# Mutating a minibinder against an Lrp/AsnC family regulator

The target is an Lrp/AsnC family transcriptional regulator from Alphaproteobacteria.

Target sequence: MEELDSFDRKILALLEVDARQTGHQLSEAIGLSSAACLRRLQRLRKIGAIEREVAVINPIYKRKGVQLFVLVRFDPQNLKQIGTLMKRFGKHPDVERVWSVTGEEDVVLFMKCESMEAFSDFADTYLFQSPVDGFVSLVVLKELAKEETGSL

Starting binder: SNDEKKLRYYSRQIEQLLRQLEELMKRLEDDGDEDIEEEIERALRALEFFIEMFLRVVRKISQ

In silico complex, binder last:
């Protein structure tokens, strides 16, 4: 296991808030030269201390499709197969997340479809037939995203 | 039957969307927020879809 010093940990903390940091920005925040900060950043990536980096895209530039939560109930005699049924749902490209949940429903799906027509095709294939006993779909009208932290 | 299940499902969705639209229209009158207009548009698209699906089942049964 690679050892991290206090400067490495400060760099990681800054990147956790906003990965777009120049060497100058890091230098001003932690007190090392810009070059030293960038060398440390390169090493942190190389050793895997930074597992992956992703972009948070402004929603105004994202493709506008339909998002749905689908609450699924299975016929009780199919509950032994719930893991297999969840995997089947998860293989569909429009299904982003699958959860097993407590309560009256058995599984929740989060779906991103190109259109309601695409959702209709999914519903015909997966929801209006066995082993699904019933379902509720909730069309997302608005999403309030968690605020980005630390970016100026 | 599956057709009956579909009609009941689509009808419930239509009813719920009409109530949501009523509330959104009240908010639009009070605020005029750009987000409200987009929410209305999404609700209207969903409503149009469920109405069309309802009609497709009715046409199928009528054959």
């Amino acid at each position: 296991m690679e050892e991290l010093d206090s400067f490495d940990r400060k760099i990681l903390a800054l990147l956790e808030v906003d990965a777009r940091q120049t060497g100058h920005q890091l230098s001003e925040a932690i007190g090392l030269s810009s070059a030293a900060c960038l060398r440390r950043l390169q090493r942190l990536r190389k050793i895997g201390a930074i597992e992956r980096e992703v972009a948070v895209i402004n929603p105004i530039y994202k493709r506008k499709g339909v998002q749905l939560f689908v609450l699924v109930r299975f016929d009780p005699q199919n509950l032994k197969q719930i893991g297999t049924l969840m995997k089947r749902f998860g293989k569909h490209p429009d299904v982003e997340r699958v959860w097993s949940v407590t309560g009256e429903e058995d599984v929740v799906l989060f779906m991103k479809c190109e259109s309601m027509e695409a959702f209709s095709d999914f519903a015909d294939t997966y929801l209006f037939q066995s082993p699904v006993d019933g379902f509720v779909s909730l069309v997302v009208l608005k999403e309030l995203a968690k605020e980005e932290t630390g970016s100026l | 039957s599956n057709d009956e299940k579909k009609l009941r499902y689509y009808s419930r969705q239509i009813e719920q969307l009409l109530r949501q639209l009523e509330e959104l229209m009240k908010r639009l009158e009070d605020d005029g927020d750009e987000d409200i207009e987009e929410e209305i548009e999404r609700a209207l698209r969903a409503l149009e879809f469920f109405i069309e699906m309802f009609l497709r089942v009715v046409r199928k049964i009528s054959q």

All structures and binding outcomes here are computed predictions, not laboratory measurements.

## The target's helical face and nearby residues

The binder's Phe50, in helix 2, rests against the target's Met116. What's the likely effect of F50M? Likely no real change in binding, so the starting design remains the incumbent. Methionine only grazes Met116, suggesting that this contact contributes little.

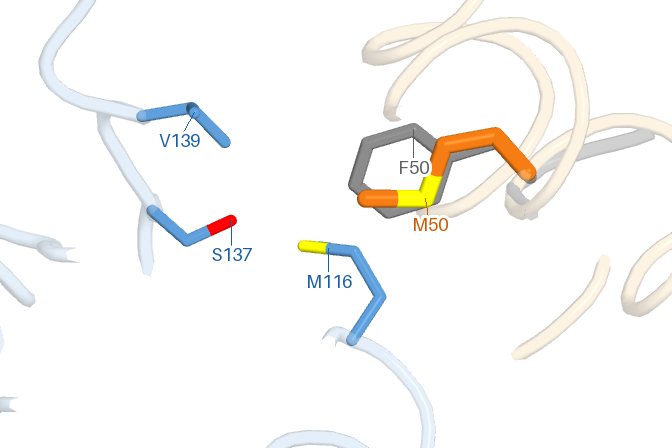
F50M near the target's Met116, Ser137 and Val139, with the old side chain gray, the new one orange and target residues blue. In every panel, a dashed line is a polar contact in that particular model; a bond that most other predictions lack is treated as absent in the text.

K5P replaces a helix 1 lysine that grazes the target's Asp133, and E38R a helix 2 glutamate salt-bridged to its Lys64. Is this candidate predicted to bind less well than the incumbent? Yes, less well, and no reliable pose emerges. Proline may disturb the helix, or arginine may repel Lys64.

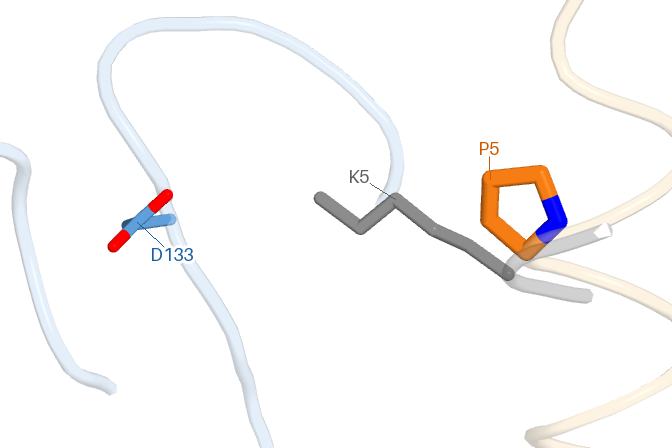
K5P beside the target's Asp133.

The binder's Lys6 forms a salt bridge with the target's Asp124 and lies against its Phe128. Is K6Y likely to strengthen binding? No, it probably weakens it. The pose becomes uncertain, plausibly because uncharged tyrosine cannot keep the salt bridge.

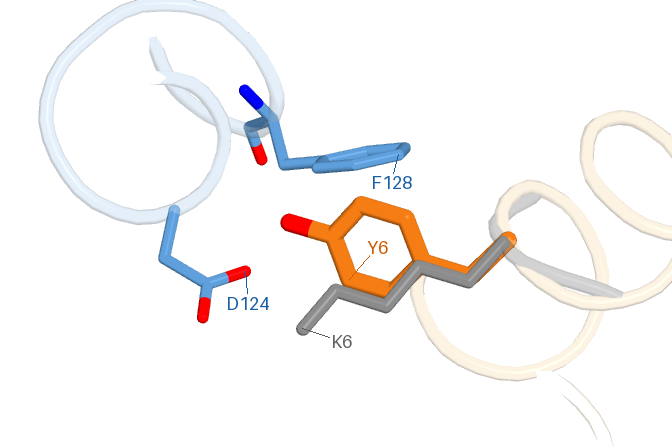
K6Y laid onto the incumbent's pose, by the target's Asp124 and Phe128.

## Around the target's Leu141 and Phe128

Gln20, in binder helix 1, brushes the target's Leu141. Does Q20K do anything to predicted binding at all? Yes, it strengthens it, and this candidate becomes the incumbent. Lysine settles against Leu141, and the binder's Arg27 no longer sits near the target's like-charged Lys142. Either change could help.

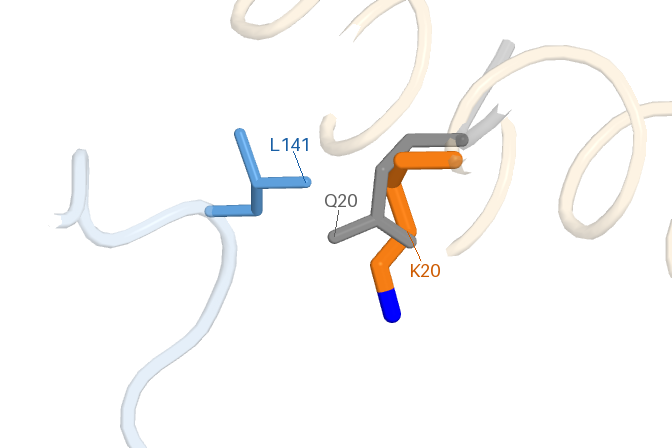
Q20K beside the target's Leu141.

The binder's Tyr9 contacts the target's Phe128, Phe135 and Ser137, hydrogen-bonding to the serine, while its Arg42 lies against the target's Leu141 and hydrogen-bonds to that residue's backbone. Would one expect the candidate with Y9K and R42L to bind less well than the incumbent? Yes, it is predicted to bind far less well, with no dependable pose. Lysine probably suits the aromatic patch poorly, though leucine's inability to make arginine's hydrogen bond may also matter.

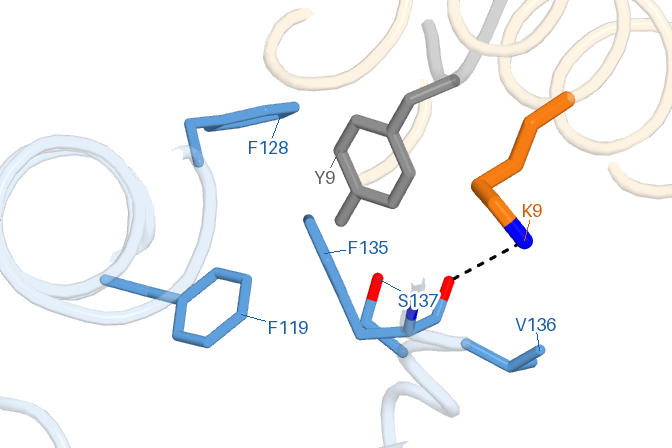
Y9K among the target's Phe119, Phe128, Phe135 and Ser137.

Y9F removes that tyrosine's hydroxyl, and M53T replaces a helix 2 methionine that skims the target's Ser120. Does this candidate weaken or strengthen the predicted association? It weakens it. Phenylalanine keeps the packing but loses the hydrogen bond to the target's Ser137, and threonine makes no lasting contact. The hydroxyl may matter, though threonine also favors helices less than methionine.

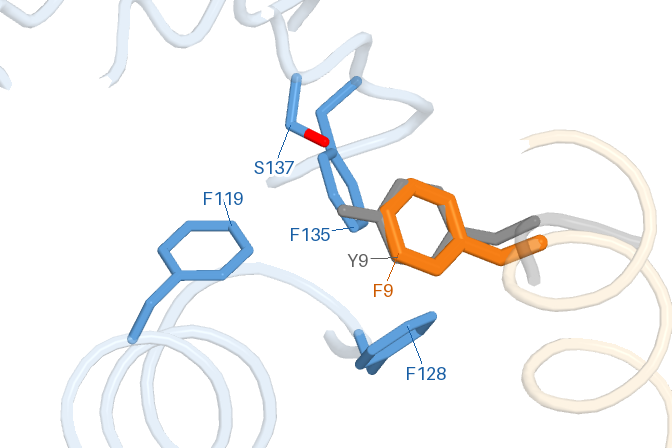
Y9F among the target's Phe119, Phe128, Phe135 and Ser137.

The binder's Leu18 has no stable target contact, while its Glu39 lies against the target's Leu141 and Lys142. What's the likely effect of L18E with E39M? Likely a gain in binding, making this the incumbent. Methionine keeps both partners, and glutamate stays clear of the target. The binder's Gln13 trades one hydrogen bond to the target's Ser137 for packing. These contacts do not clearly explain the gain.

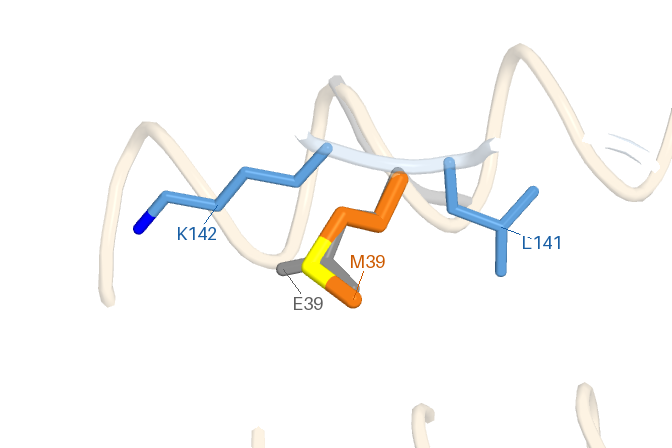
E39M against the target's Leu141 and Lys142.

The binder's Lys20 and Ala43 both touch the target's Leu141, from different helices. Is the candidate with K20L and A43M expected to bind less well than the incumbent? Yes, far less well. Methionine still touches Leu141, but leucine hardly reaches it, and the binder's Gln13 stops packing against the target's Ser137. Methionine may crowd the site, or lysine's reach may be missed.

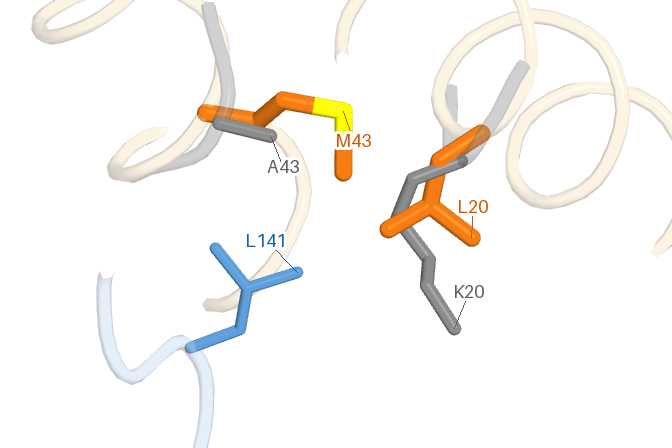
K20L and A43M around the target's Leu141.

## The target's Ser120, Ser137 and Lys142

The binder's Gln13 touches the target's Ser137 and hydrogen-bonds to its backbone, while the binder's Phe49 covers the target's Met116, Glu117 and Ser120. Is Q13N with F49I likely to strengthen binding? No, it probably weakens it. Asparagine loses the hydrogen bond, and isoleucine loses Ser120. New contacts from the binder's Tyr10, Ala46 and Met53 apparently do not compensate for these smaller side chains.

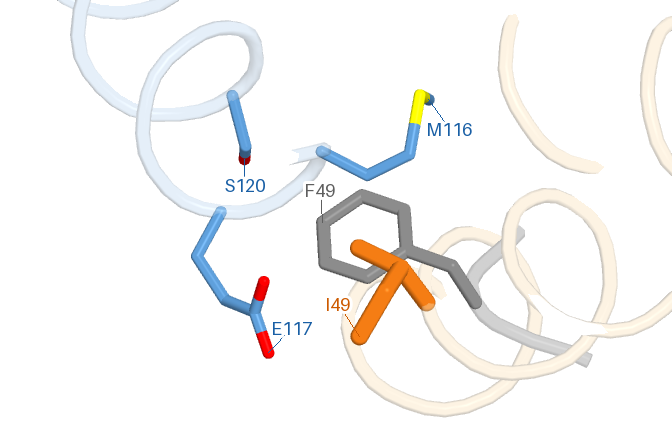
F49I by the target's Met116, Glu117 and Ser120.

The binder's Asp35 forms a salt bridge with the target's Lys142, and its Arg42 touches the target's Leu141 and now hydrogen-bonds to the backbone of the target's Gly65. Does D35E with R42Q do anything to predicted binding? Yes, it weakens it. Both new residues keep the packing, but the salt bridge and hydrogen bond disappear, and either loss could be responsible.

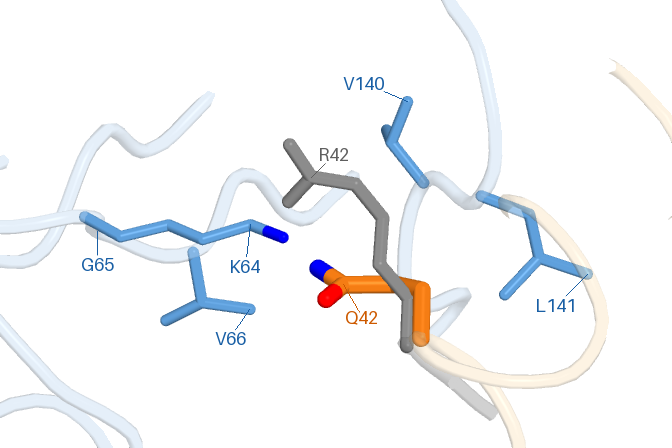
R42Q near the target's Lys64, Gly65 and Leu141.

D35W replaces the same salt-bridging aspartate, and A43V enlarges the alanine against the target's Leu141. Would one expect this candidate to bind less well than the incumbent? Yes, its predicted binding is weaker. Tryptophan lies against the target's Lys142 and Leu144, the binder's Glu38 takes over the salt bridge, and valine still touches Leu141. The contacts alone do not explain the loss, although valine could fit poorly.

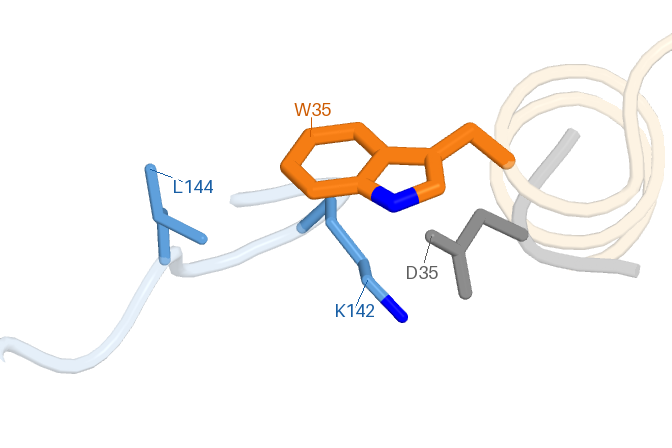
D35W beside the target's Lys142 and Leu144.

The binder's Met53 only skims the target's Ser120. Does M53K weaken or strengthen the predicted association? It does neither, and the incumbent stays. Lysine hydrogen-bonds to Ser120, perhaps gaining little over bonding to water.

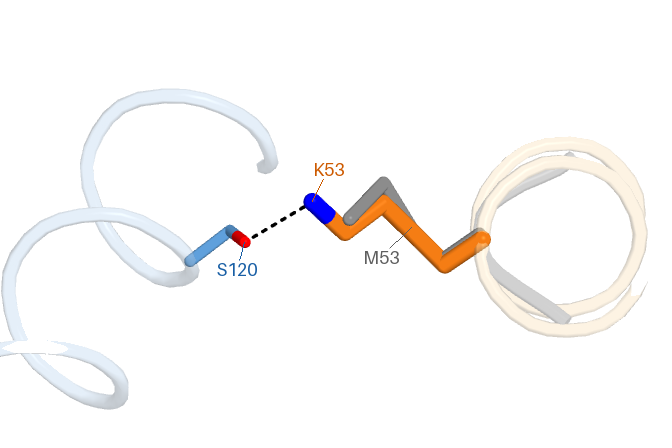
M53K beside the target's Ser120.

Y9Q replaces the tyrosine spanning the target's Phe128, Phe135 and Ser137, while A43V again enlarges the alanine at its Leu141. What's the likely effect? Likely a large loss in binding. Glutamine touches both phenylalanines and hydrogen-bonds to the Phe135 backbone but loses Ser137. Valine keeps Leu141, while the binder's Ala46 leaves the target's Val139. The missing ring probably matters, though valine may share the blame.

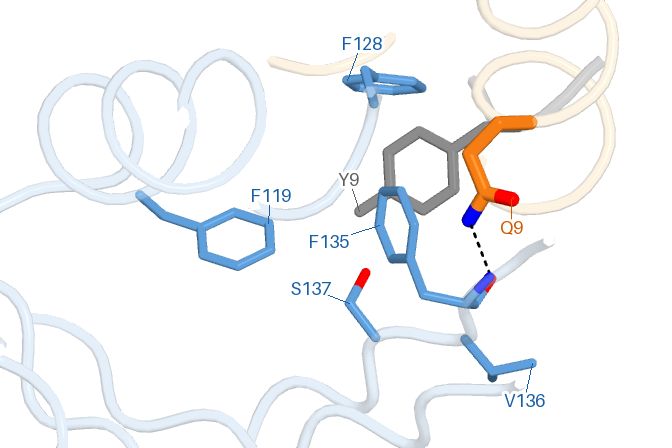
Y9Q among the target's Phe119, Phe128, Phe135 and Ser137.

The binder's Gln13 hydrogen-bonds to the backbone of the target's Ser137. Is the Q13V candidate predicted to bind less well than the incumbent? Yes, less well. Valine scarcely contacts Ser137, and its short, nonpolar side chain cannot supply that bond, the probable cause.

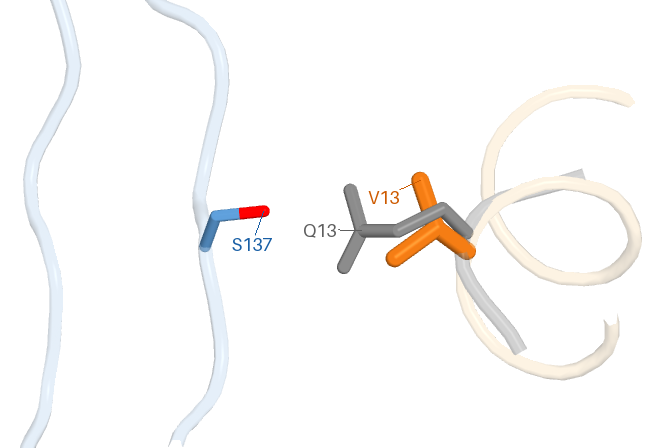
Q13V beside the target's Ser137.

## Along the target's strand toward Lys142

Gln16, in binder helix 1, grazes the target's Ser137, and Ala46, in helix 2, touches its Val139. Is Q16M with A46V likely to strengthen binding? Yes, likely, and this candidate becomes the incumbent. Methionine and the binder's Arg12 now lie against the target's Val136, while valine keeps Val139. Better nonpolar coverage of the strand plausibly helps, though neither mutation is tested alone.

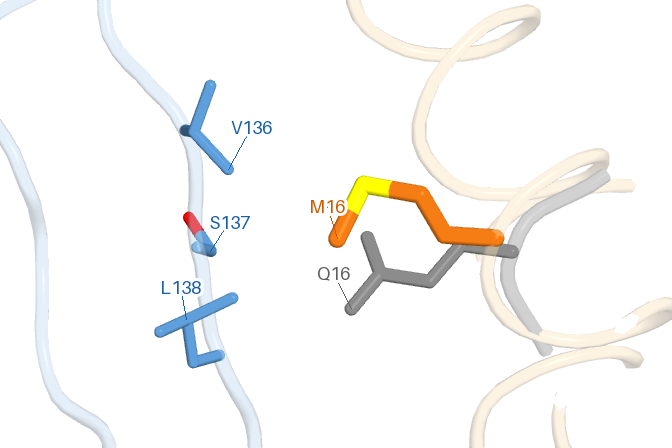
Q16M by the target's Val136, Ser137 and Leu138.

The binder's Leu24 brushes the target's Leu141, and its Asp35 pairs with the target's Lys142. Does L24S with D35E do anything to predicted binding? Yes, it weakens it. Glutamate keeps the salt bridge this time, while serine makes no lasting contact. Losing leucine may loosen the binder's own packing, but glutamate cannot be ruled out.

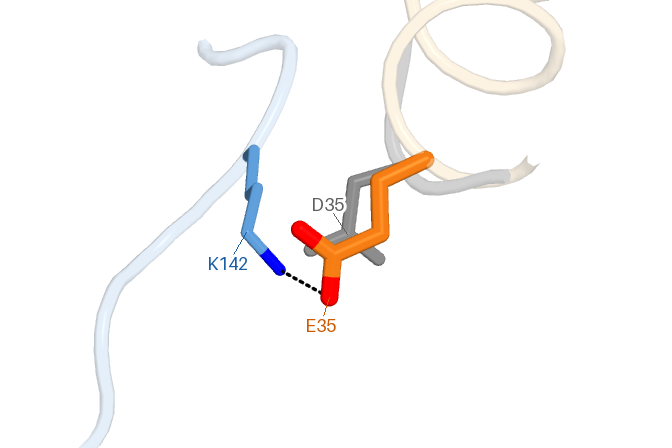
D35E beside the target's Lys142.

The binder's Arg42 contacts the target's Gly65 backbone and Leu141, and its Val46 touches the target's Val139. Would one expect the candidate with R42T and V46L to bind less well than the incumbent? No, comparable binding is predicted, and the incumbent stays. Threonine keeps Leu141 without the hydrogen bond, while leucine adds the target's Met116. The binder's Ala43 and Phe49 lose the target's Leu141 and Ser120, respectively. Gains and losses may cancel.

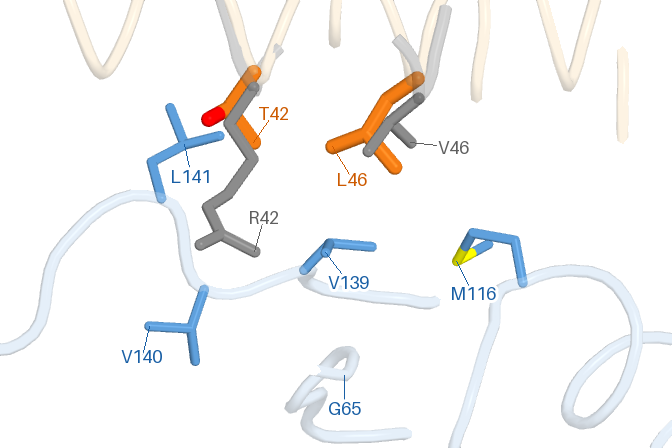
R42T and V46L near the target's Gly65, Met116, Val139 and Leu141.

The binder's Met39 lies against the target's Leu141 and Lys142. Does the reversion M39E weaken or strengthen the predicted association? It does neither, so methionine stays. Glutamate keeps both contacts, which hints that L18E contributed to the earlier gain, though the binder has since changed.

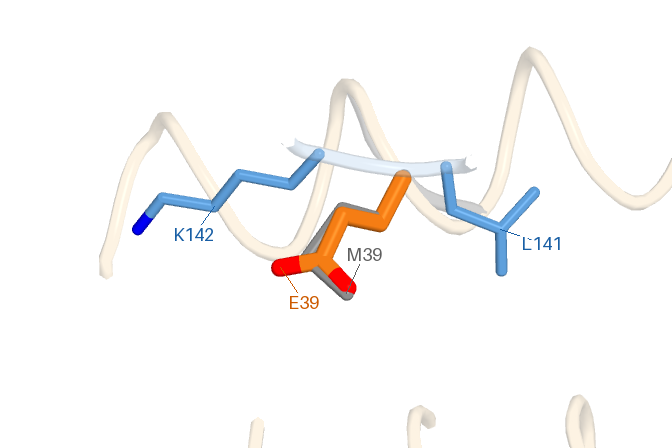
M39E against the target's Leu141 and Lys142.

Q13T replaces the binder glutamine that hydrogen-bonds to the target's Ser137 backbone. What's its likely effect? Likely a loss in binding. Threonine hardly contacts Ser137, and the binder's Arg12 leaves the target's Val136. Like asparagine and valine, threonine seems too short, so polarity alone appears insufficient.

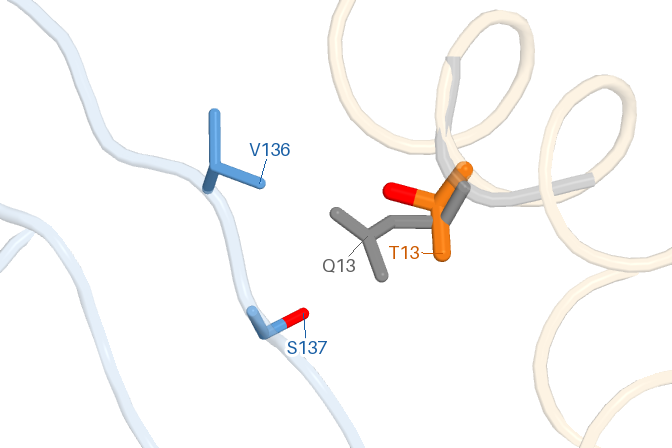
Q13T by the target's Val136 and Ser137.

## The whole interface

The best design carries Q16M, L18E, Q20K, E39M and A46V. It has a confidently modelled interface and is predicted to bind far better than the starting design.

Final binder: SNDEKKLRYYSRQIEMLERKLEELMKRLEDDGDEDIEEMIERALRVLEFFIEMFLRVVRKISQ

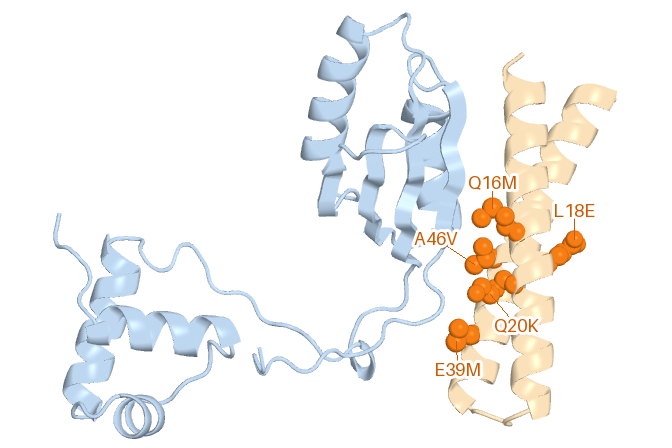
The final complex, with the target pale blue, the binder pale orange and mutated side chains as orange spheres.

On binder helix 1, the predictions favor Lys6 for the target's Asp124, Tyr9 for its Phe128, Phe135 and Ser137, and a long, polar Gln13 for the Ser137 backbone. They also favor Lys20 against the target's Leu141 and, as a pair, nonpolar Met16 and helix 2's Val46 against its Val136 and Val139.

Elsewhere on helix 2, they lean toward Asp35 for the target's Lys142, a small Ala43 beside its Leu141 and aromatic Phe49 over its Met116, though these are only changed alongside other mutations. Binder positions 39, 50 and 53 tolerate the single substitutions tried, and Arg42 appears replaceable when Leu46 accompanies the change.

The predictions most clearly discourage replacing the binder's Lys6 with tyrosine or shortening Gln13. With less certainty, they warn against removing Tyr9's ring or hydroxyl, enlarging Ala43 or putting proline into helix 1.